# Reading a minibinder's interface with a lactoylglutathione lyase family enzyme

The target is a catechol 2,3-dioxygenase-like enzyme of the lactoylglutathione lyase family, from Bacillales. Its site consists mostly of strands and adjoining loops, which a 94-residue minibinder meets chiefly through helices 2 and 4.

Target sequence: MIRIGSVFIPVTNLVKAIAWYEKHLGVQKIEEWGDGVGKGAGFYFPNSPTQLGLVQVESATSTEFQVKGEHRNSYFNFLVEDIHDFYRKLNDAGVETTELEDFGGMTCFDFYDLNGNPFSVVNEVKNSPFHSDEIKKLQAQAEF

Starting binder: GRPVSAEDLIEAAEDLLEYVLNGGIPTANSAFELPNVYRQFGRNRLTGEDIEELREAYERIREMAESSPRRDVPLTKGLMAMISIIFERLLARG

Predicted structure:
């Protein structure tokens, strides 16, 4: 059985980034490692075994990859239970966001961290065909 | 790189619809692609050519969904609702 264990985010000032991520994403630090180049910090989420890692880099890199032309895609997104509350809290704290938009079966917006790393945030609408409950149905039907 | 175009948005919508009409089951991953492309396209100024292209594609997309034996499947209806939200927003700006 395999699953995603960690996601990693490049930051240029690890100390500031630790504080920023704990404050705005509510992640909790587990560890720090390294003494120089490549030092980082690891965190867990309140409700998931997936871990988040911050890695200190010399110059900013991207949390997105280029698809075609100027079309970009994030390496991953954040799923939140209450996207309206999360959006409000980020904006109240002065975090840069795009507009919160509802697309019927999902609502989404982007935010940017202290380094300008972009992230997409999505919710799941109960009984939407795009809800992760559809994955649970597939898992229940599959034979591993 | 070149800006996200009306062609890119139309392709994303048509590909996702074709996937569903052929029995595919989109998850949040594949369903998110369309809003993502739309938001990246939505920063562009719409030209008269863009509006004509979007209108023609929307008509084609609706006909493709309506003529399918899968037209009443909940996934098809959900995807068409999302497509309609996006295209109607864009066409209202023209």
């Amino acid at each position: 059985m395999i699953r995603i264990g960690s996601v990693f985010i490049p930051v240029t000032n690890l100390v500031k980034a630790i504080a920023w991520y704990e404050k705005h994403l509510g992640v909790q630090k587990i560890e720090e490692w390294g003494d120089g180049v490549g030092k980082g910090a690891g965190f867990y989420f309140p409700n998931s075994p997936t871990q988040l890692g911050l890695v200190q880099v010399e110059s900013a890199t991207s949390t997105e990859f280029q698809v075609k032309g100027e079309h970009r895609n994030s390496y991953f997104n954040f799923l939140v239970e209450d996207i309206h509350d999360f959006y409000r809290k980020l904006n109240d704290a002065g975090v840069e966001t795009t507009e919160l938009e509802d697309f019927g079966g999902m609502t989404c917006f982007d935010f940017y961290d202290l380094n300008g790393n972009p992230f997409s945030v999505v919710n799941e609408v109960k009984n939407s065909p795009f809800h992760s409950d559809e994955i649970k149905k597939l898992q229940a039907q599959a034979e591993f | 790189g070149r800006p996200v175009s009306a062609e890119d948005l139309i392709e994303a919508a048509e590909d996702l619809l074709e996937y569903v009409l052929n029995g595919g089951i989109p998850t949040a991953n594949s369903a998110f692609e369309l809003p993502n492309v739309y938001r990246q396209f939505g920063r562009n100024r719409l030209t008269g050519e863009d509006i004509e292209e979007l209108r023609e594609a929307y008509e084609r997309i609706r006909e493709m969904a309506e003529s399918s034996p899968r037209r009443d499947v909940p996934l098809t209806k959900g995807l068409m609702a999302m497509i309609s939200i996006i295209f109607e927003r864009l066409l209202a700006r023209g």

All structures and binding changes here are computed rather than measured.

## 1. p.Leu46Ser

Put simply, p.Leu46Ser is predicted to leave the binder sticking about as tightly as before. Neither side chain makes lasting contact with the target from this loop position, so we keep the starting design.

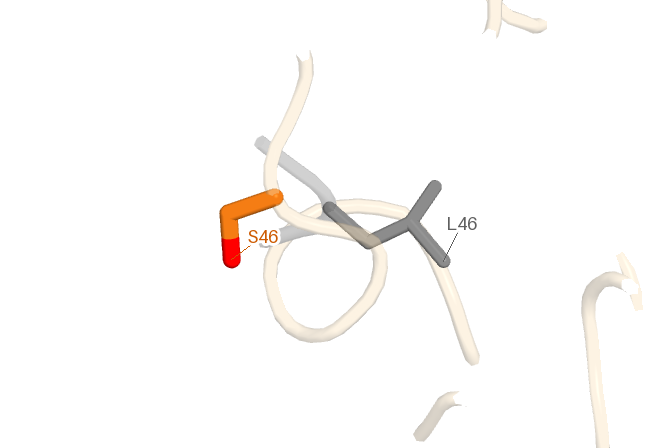
The p.Leu46Ser site, old binder superposed on the new pose, with the old side chain gray and the new orange; target residues, blue elsewhere, are too distant to draw. Dashes in these pictures mark polar contacts in a single prediction; some don't hold up in repeat predictions, and the text doesn't count them.

## 2. p.Pro35Ala and p.Arg39Asn

The p.Pro35Ala and p.Arg39Asn mutations together compromise predicted affinity. Both original helix 2 residues rest against target Phe103, and Arg39 also forms a salt bridge with target Asp110. A short, neutral asparagine cannot replace that charge pair, but the variant has no reliable pose, and this comparison cannot separate the mutations.

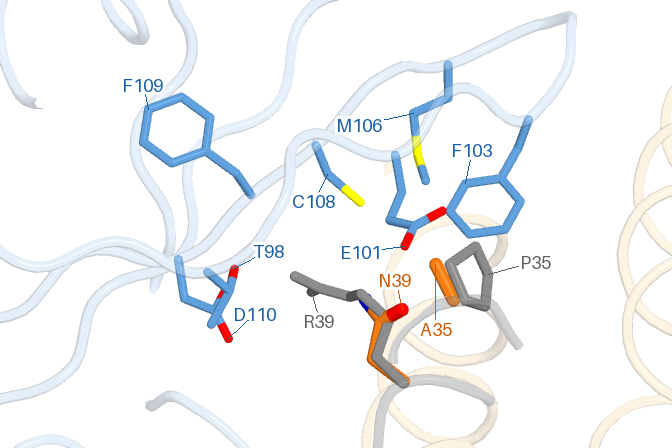
Mutations p.Pro35Ala and p.Arg39Asn, with target residues including Phe103, Cys108 and Asp110.

## 3. p.Gln40Ser and p.Leu75Lys

Given p.Gln40Ser and p.Leu75Lys, binding is expected to fall far short of the best design so far. Binder Gln40, in helix 2, hydrogen-bonds to target His71 and the Arg72 backbone, while Leu75, in helix 4, leans on target Pro129. Serine may be too short for those bonds, though the variant cannot be placed confidently and either mutation could be responsible.

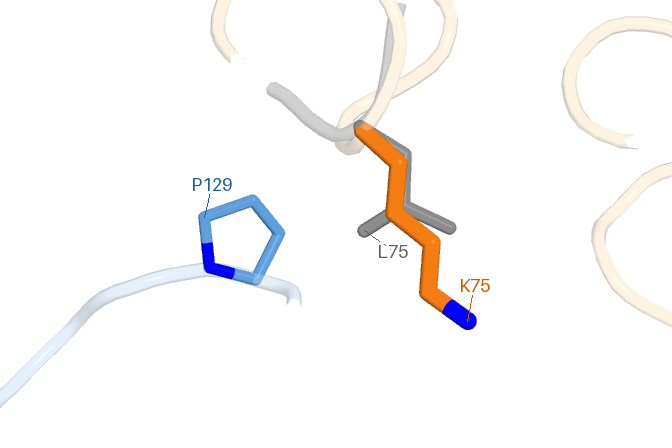
Mutation p.Leu75Lys near target Pro129, with the variant superposed on the earlier pose.

## 4. p.Val4Arg and p.Pro74Leu

For p.Val4Arg with p.Pro74Leu, the computed call is far worse. The binder's loop residue Val4 sits against target His71, whereas Pro74 in helix 4 has no consistent partner. A long, charged arginine may fit poorly where compact valine sat, but with paired mutations and an uncertain pose, that is conjecture.

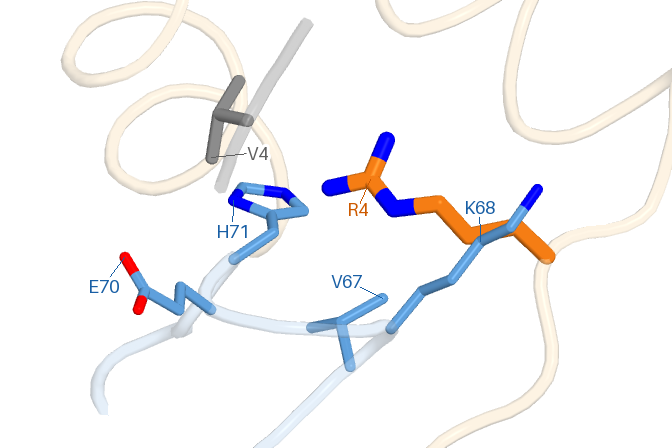
Mutation p.Val4Arg superposed on the earlier pose, beside target Val67, Lys68, Glu70 and His71.

## 5. p.Asn36Tyr

With p.Asn36Tyr in place, the modelled engagement of the target is worse. In helix 2, Asn36 hydrogen-bonds to the backbone of target Arg72. Tyrosine instead bonds to target Glu64 and lies against Asn73, Ser74 and Ser120. Binder Gln40 gains contact with target Arg72, but both it and binder Glu33 lose their bonds to target His71. The ring seems to disturb a polar network worth more than the added packing.

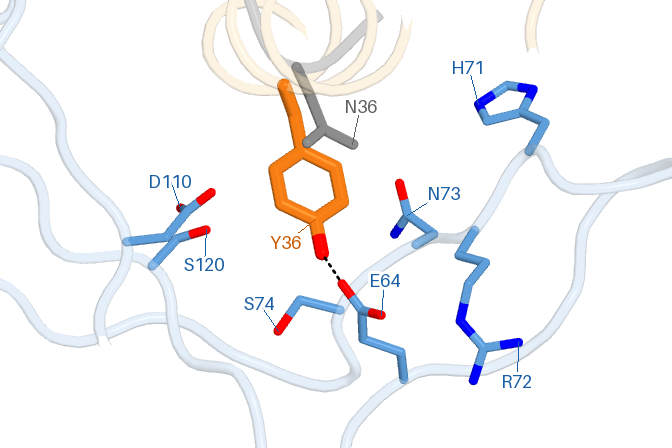
Mutation p.Asn36Tyr among target residues including Glu64, His71, Arg72, Asn73, Ser74 and Ser120.

## 6. p.Ile85Asn

If the binder undergoes p.Ile85Asn, the complex is predicted to form far less readily. Ile85, in helix 4, belongs to a hydrophobic cluster around target Phe103. A polar amide probably makes a poor partner for that ring, although no dependable pose emerges. The starting design remains the best so far.

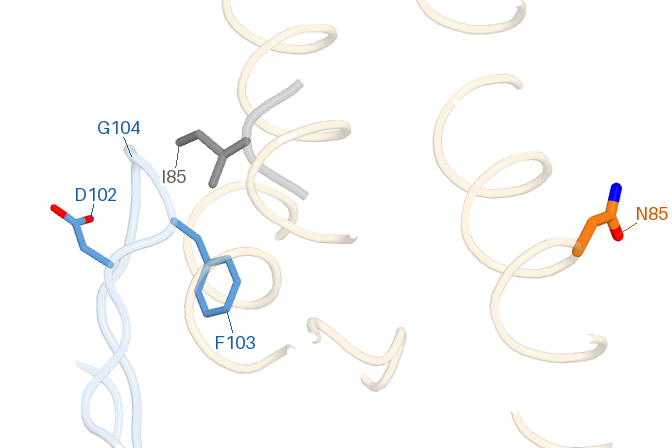
Mutation p.Ile85Asn superposed on the earlier pose, beside target Asp102, Phe103 and Gly104.

## 7. p.Leu75Asn

Put simply, p.Leu75Asn is predicted to make the binder stick far more tightly. In helix 4, leucine rests on target Pro129, while asparagine only grazes it, so the contacts do not explain the gain. Perhaps a small, neutral polar group suits this spot better. We carry Asn75 forward.

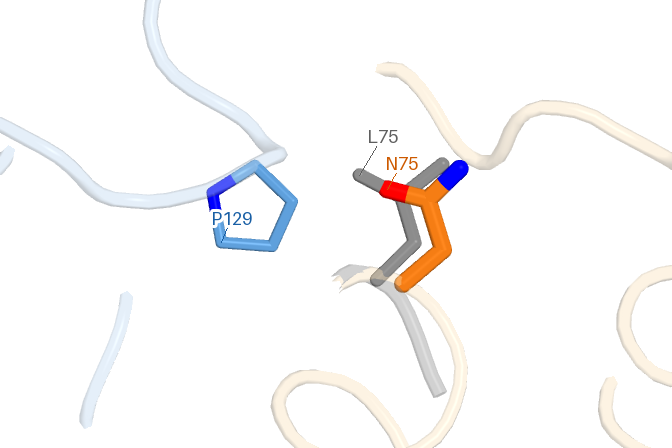
Mutation p.Leu75Asn beside target Pro129.

## 8. p.Arg2Tyr

The p.Arg2Tyr mutation leaves computed affinity about the same. It removes a positive charge in the binder's N-terminal loop from near target Lys68 and lays a ring against Lys68 and Gly69. The backbone hydrogen bond to target Glu70 survives, and may matter more than either side chain. Arg2 stays.

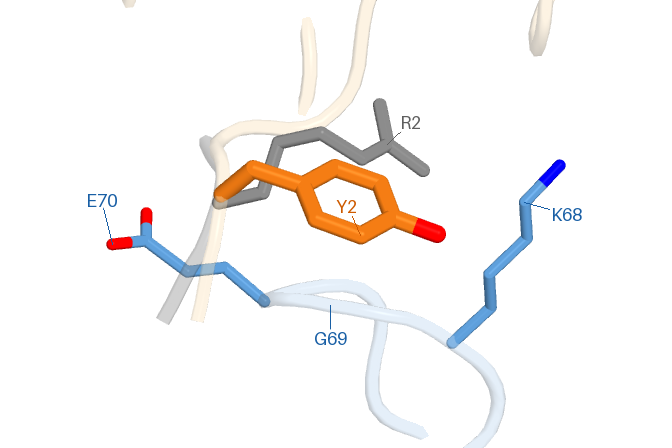
Mutation p.Arg2Tyr with target Lys68, Gly69 and Glu70.

## 9. p.Gly42Lys and p.Ala81Glu

Given p.Gly42Lys and p.Ala81Glu, the variant is expected to surpass the best design so far. Neither original residue has a steady target partner. Now Lys42, in helix 2, forms salt bridges with target Glu99 and Glu101, and Glu81, in helix 4, settles against target Gly104. Elsewhere, binder Asp8 pairs with target Lys68, while binder Gln40 loses its bond to target His71.

Complementing the acidic loop is an attractive explanation, but neither mutation is tested alone. Both go forward.

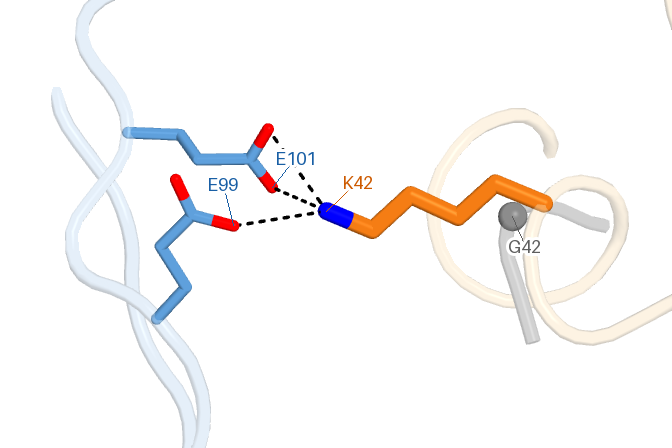
Mutation p.Gly42Lys with target Glu99 and Glu101.

## 10. p.Ile85Tyr

For p.Ile85Tyr, the prediction comes out far worse. Tyrosine still meets target Phe103 and adds packing and a hydrogen bond with Glu101. Binder Tyr38 also gains contact with Glu101, and binder Arg89 with target Glu99. However, Arg89 releases the target's Asp102 backbone, and binder Thr27 and Phe32 lose target Ile135 and Ser120, respectively. Such scattered losses suggest that the larger ring shifts how the binder sits.

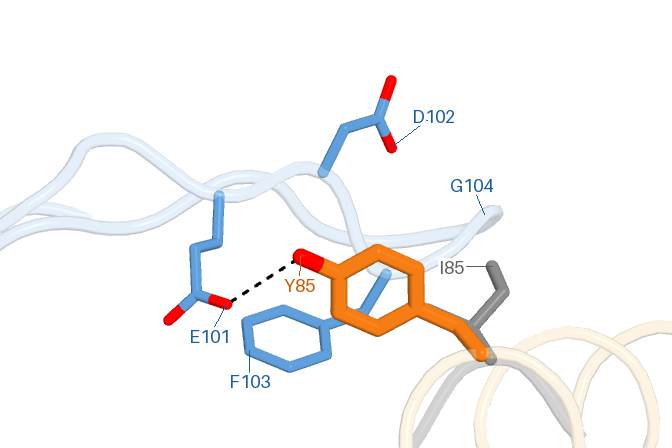
Mutation p.Ile85Tyr with target Glu101, Asp102, Phe103 and Gly104.

## 11. p.Val37Gln

With p.Val37Gln in place, the target is predicted to be engaged less well. Val37, in helix 2, only brushes target His71 in this background, and glutamine makes fuller contact. That offers no clear reason for the loss, and we retain valine.

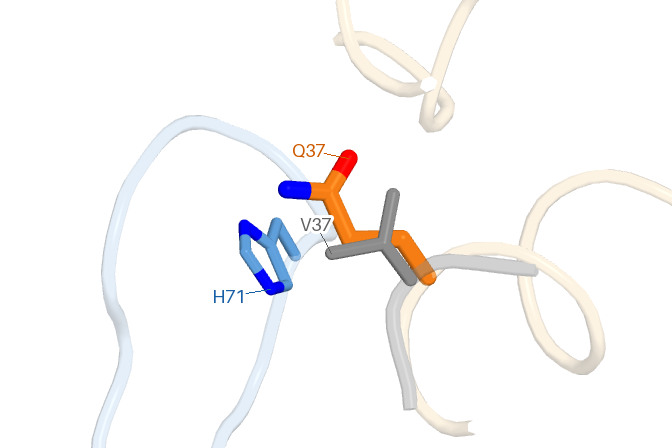
Mutation p.Val37Gln beside target His71.

## 12. p.Glu81Tyr

If the binder takes on p.Glu81Tyr, the complex is expected to form less readily. Both side chains lie against target Gly104, and binder Arg2 moves clear of the like charge on target Lys68. Neither observation explains the decline, though tyrosine's bulk or the lost negative charge might. Glu81 stays.

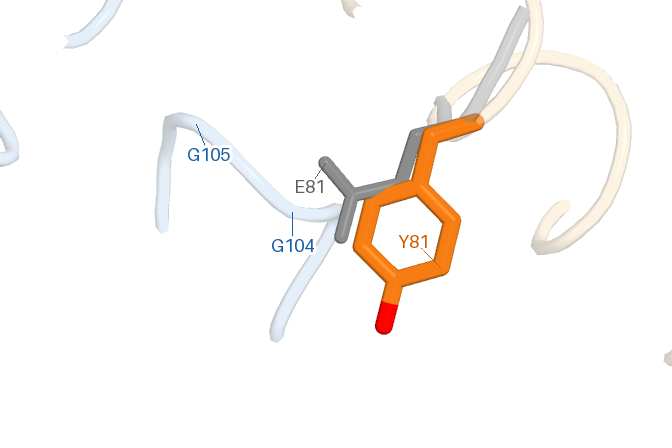
Mutation p.Glu81Tyr with target Gly104 and Gly105.

## 13. p.Ala28Val and p.Ala31Ser

In short, p.Ala28Val with p.Ala31Ser makes the modelled binder stick far less tightly. In helix 2, position 28 still skims target Met106 and Phe130, now also Glu124, and position 31 stays against Phe130. Binder Glu11 even gains a salt bridge to target Lys68, and binder Glu33 and Val37 gain contacts with target His71.

The contacts leave the loss unexplained. Both replacements favor helices less than alanine does, which could contribute, but their effects cannot be separated.

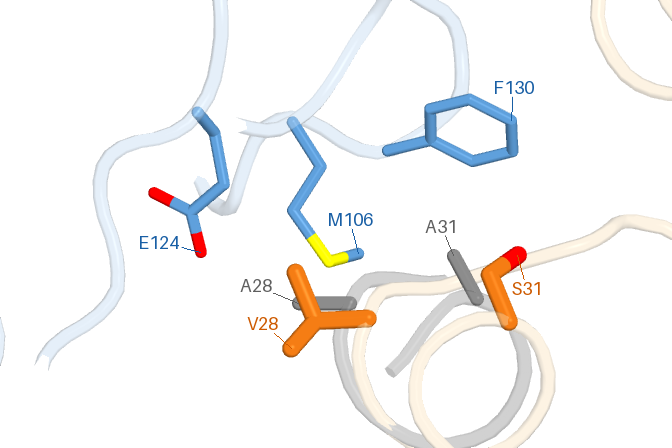
Mutations p.Ala28Val and p.Ala31Ser with target Met106, Glu124 and Phe130.

## 14. p.Pro26Ala

The p.Pro26Ala mutation boosts predicted affinity. Proline in this binder loop presses on target Phe130, whereas alanine makes only glancing contact with Pro129 and Phe130. Binder Glu33 gains a hydrogen bond to target Asn73, and binder Arg2 no longer sits near target Lys68. Freeing the loop from proline's constraint may let neighboring helix 2 settle better. Ala26 is carried forward.

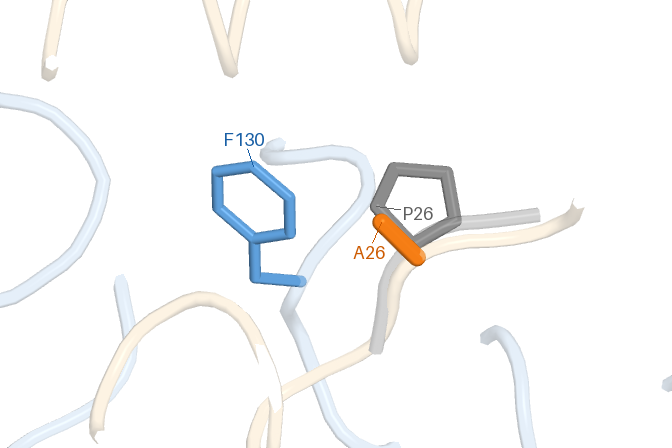
Mutation p.Pro26Ala beside target Phe130.

## 15. p.Pro74Glu

Given p.Pro74Glu, binding is expected to fall short of the best design so far. Either residue at this helix 4 position scarcely reaches target Pro129, so the effect is probably indirect. Binder Met82 gains contact with target Phe130, but binder Glu33 loses target Asn73 and binder Arg2 again approaches target Lys68. Proline may help set the local backbone geometry, and it stays.

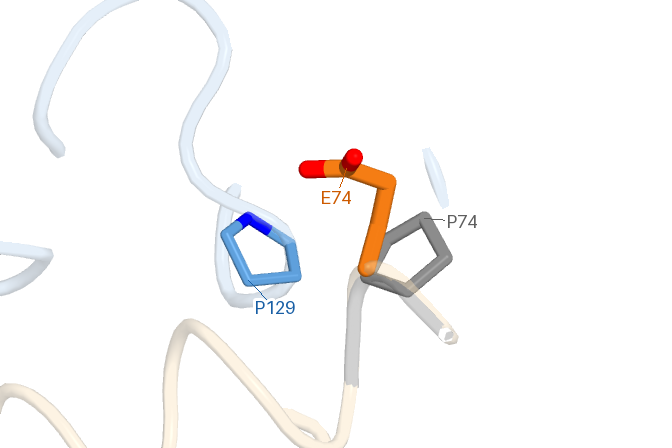
Mutation p.Pro74Glu beside target Pro129.

## 16. p.Pro35Ala

For p.Pro35Ala alone, the computed call is essentially no difference. Alanine preserves the contact with target Phe103, while binder Pro3 meets target Glu70 and binder Arg2 nears target Lys68. This points toward p.Arg39Asn as the liability in variant 2, although the background has since changed. We keep Pro35.

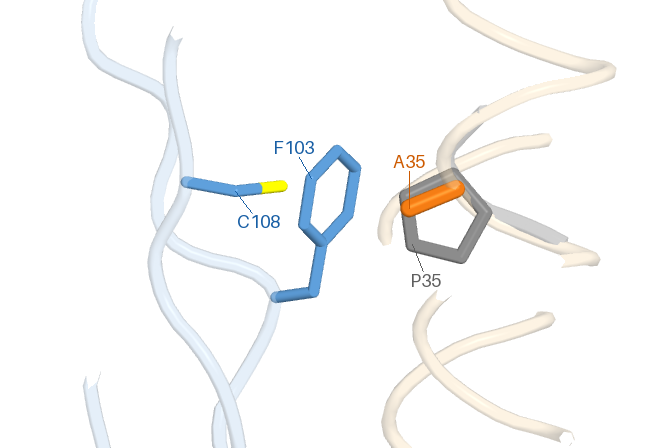
Mutation p.Pro35Ala with target Phe103 and Cys108.

## 17. p.Ile85Leu

With p.Ile85Leu in place, predicted engagement roughly matches the best design so far. Leucine maintains contact with target Phe103; binder Tyr38 gains packing against target Glu101, while binder Glu33 loses target Asn73. Alongside the asparagine and tyrosine variants, this suggests that position 85 needs a medium-sized aliphatic side chain. Ile85 stays.

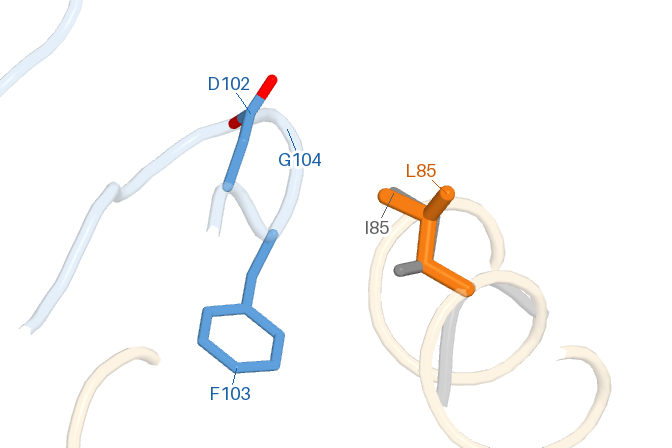
Mutation p.Ile85Leu with target Asp102, Phe103 and Gly104.

## What this target wants

The best design overall is variant 14, which combines p.Pro26Ala, p.Gly42Lys, p.Leu75Asn and p.Ala81Glu. Its interface is confidently modelled, and its predicted binding is far better than the starting design's.

Final binder: GRPVSAEDLIEAAEDLLEYVLNGGIATANSAFELPNVYRQFKRNRLTGEDIEELREAYERIREMAESSPRRDVPNTKGLMEMISIIFERLLARG

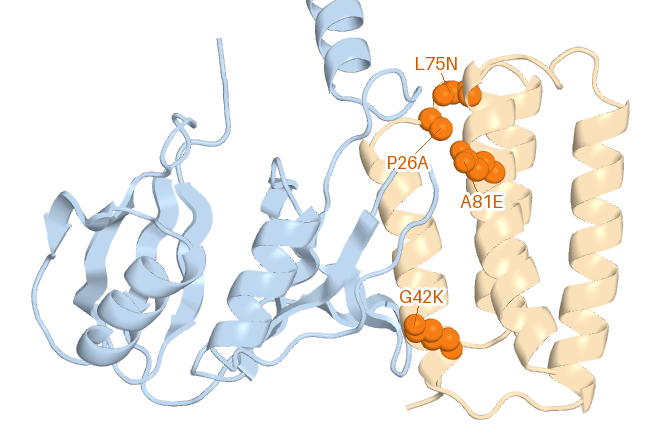
The final complex, target pale blue and binder pale orange, with side chains that differ from the start as orange spheres.

The predictions favor a hydrophobic cradle around target Phe103, built from binder Pro35, Tyr38, Met82, Ile85, Ile86 and the stem of Arg39. Position 35 accepts alanine and position 85 accepts leucine. Nearby, binder Ala31 and Phe32 cover the target surface around Met106, Val122 and Phe130.

They also favor positive side chains facing the target's acids: binder Arg39 at Asp110, Lys42 at Glu99 and Glu101, and Arg89 at Glu101. Lys42 is supported in combination with binder Glu81, which outperforms tyrosine against target Gly104. The amides of binder Asn36 and Gln40 hold the target's Arg72 backbone. Near target Pro129 and Phe130, the lighter touch of binder Ala26 and Asn75 is preferred.

On the binder, the predictions argue against tyrosine at 36 or 85, asparagine at 85, glutamine at 37, glutamate at 74, and valine at 28 combined with serine at 31. Extra contacts alone are a poor guide here, since several variants gain them and still lose predicted affinity.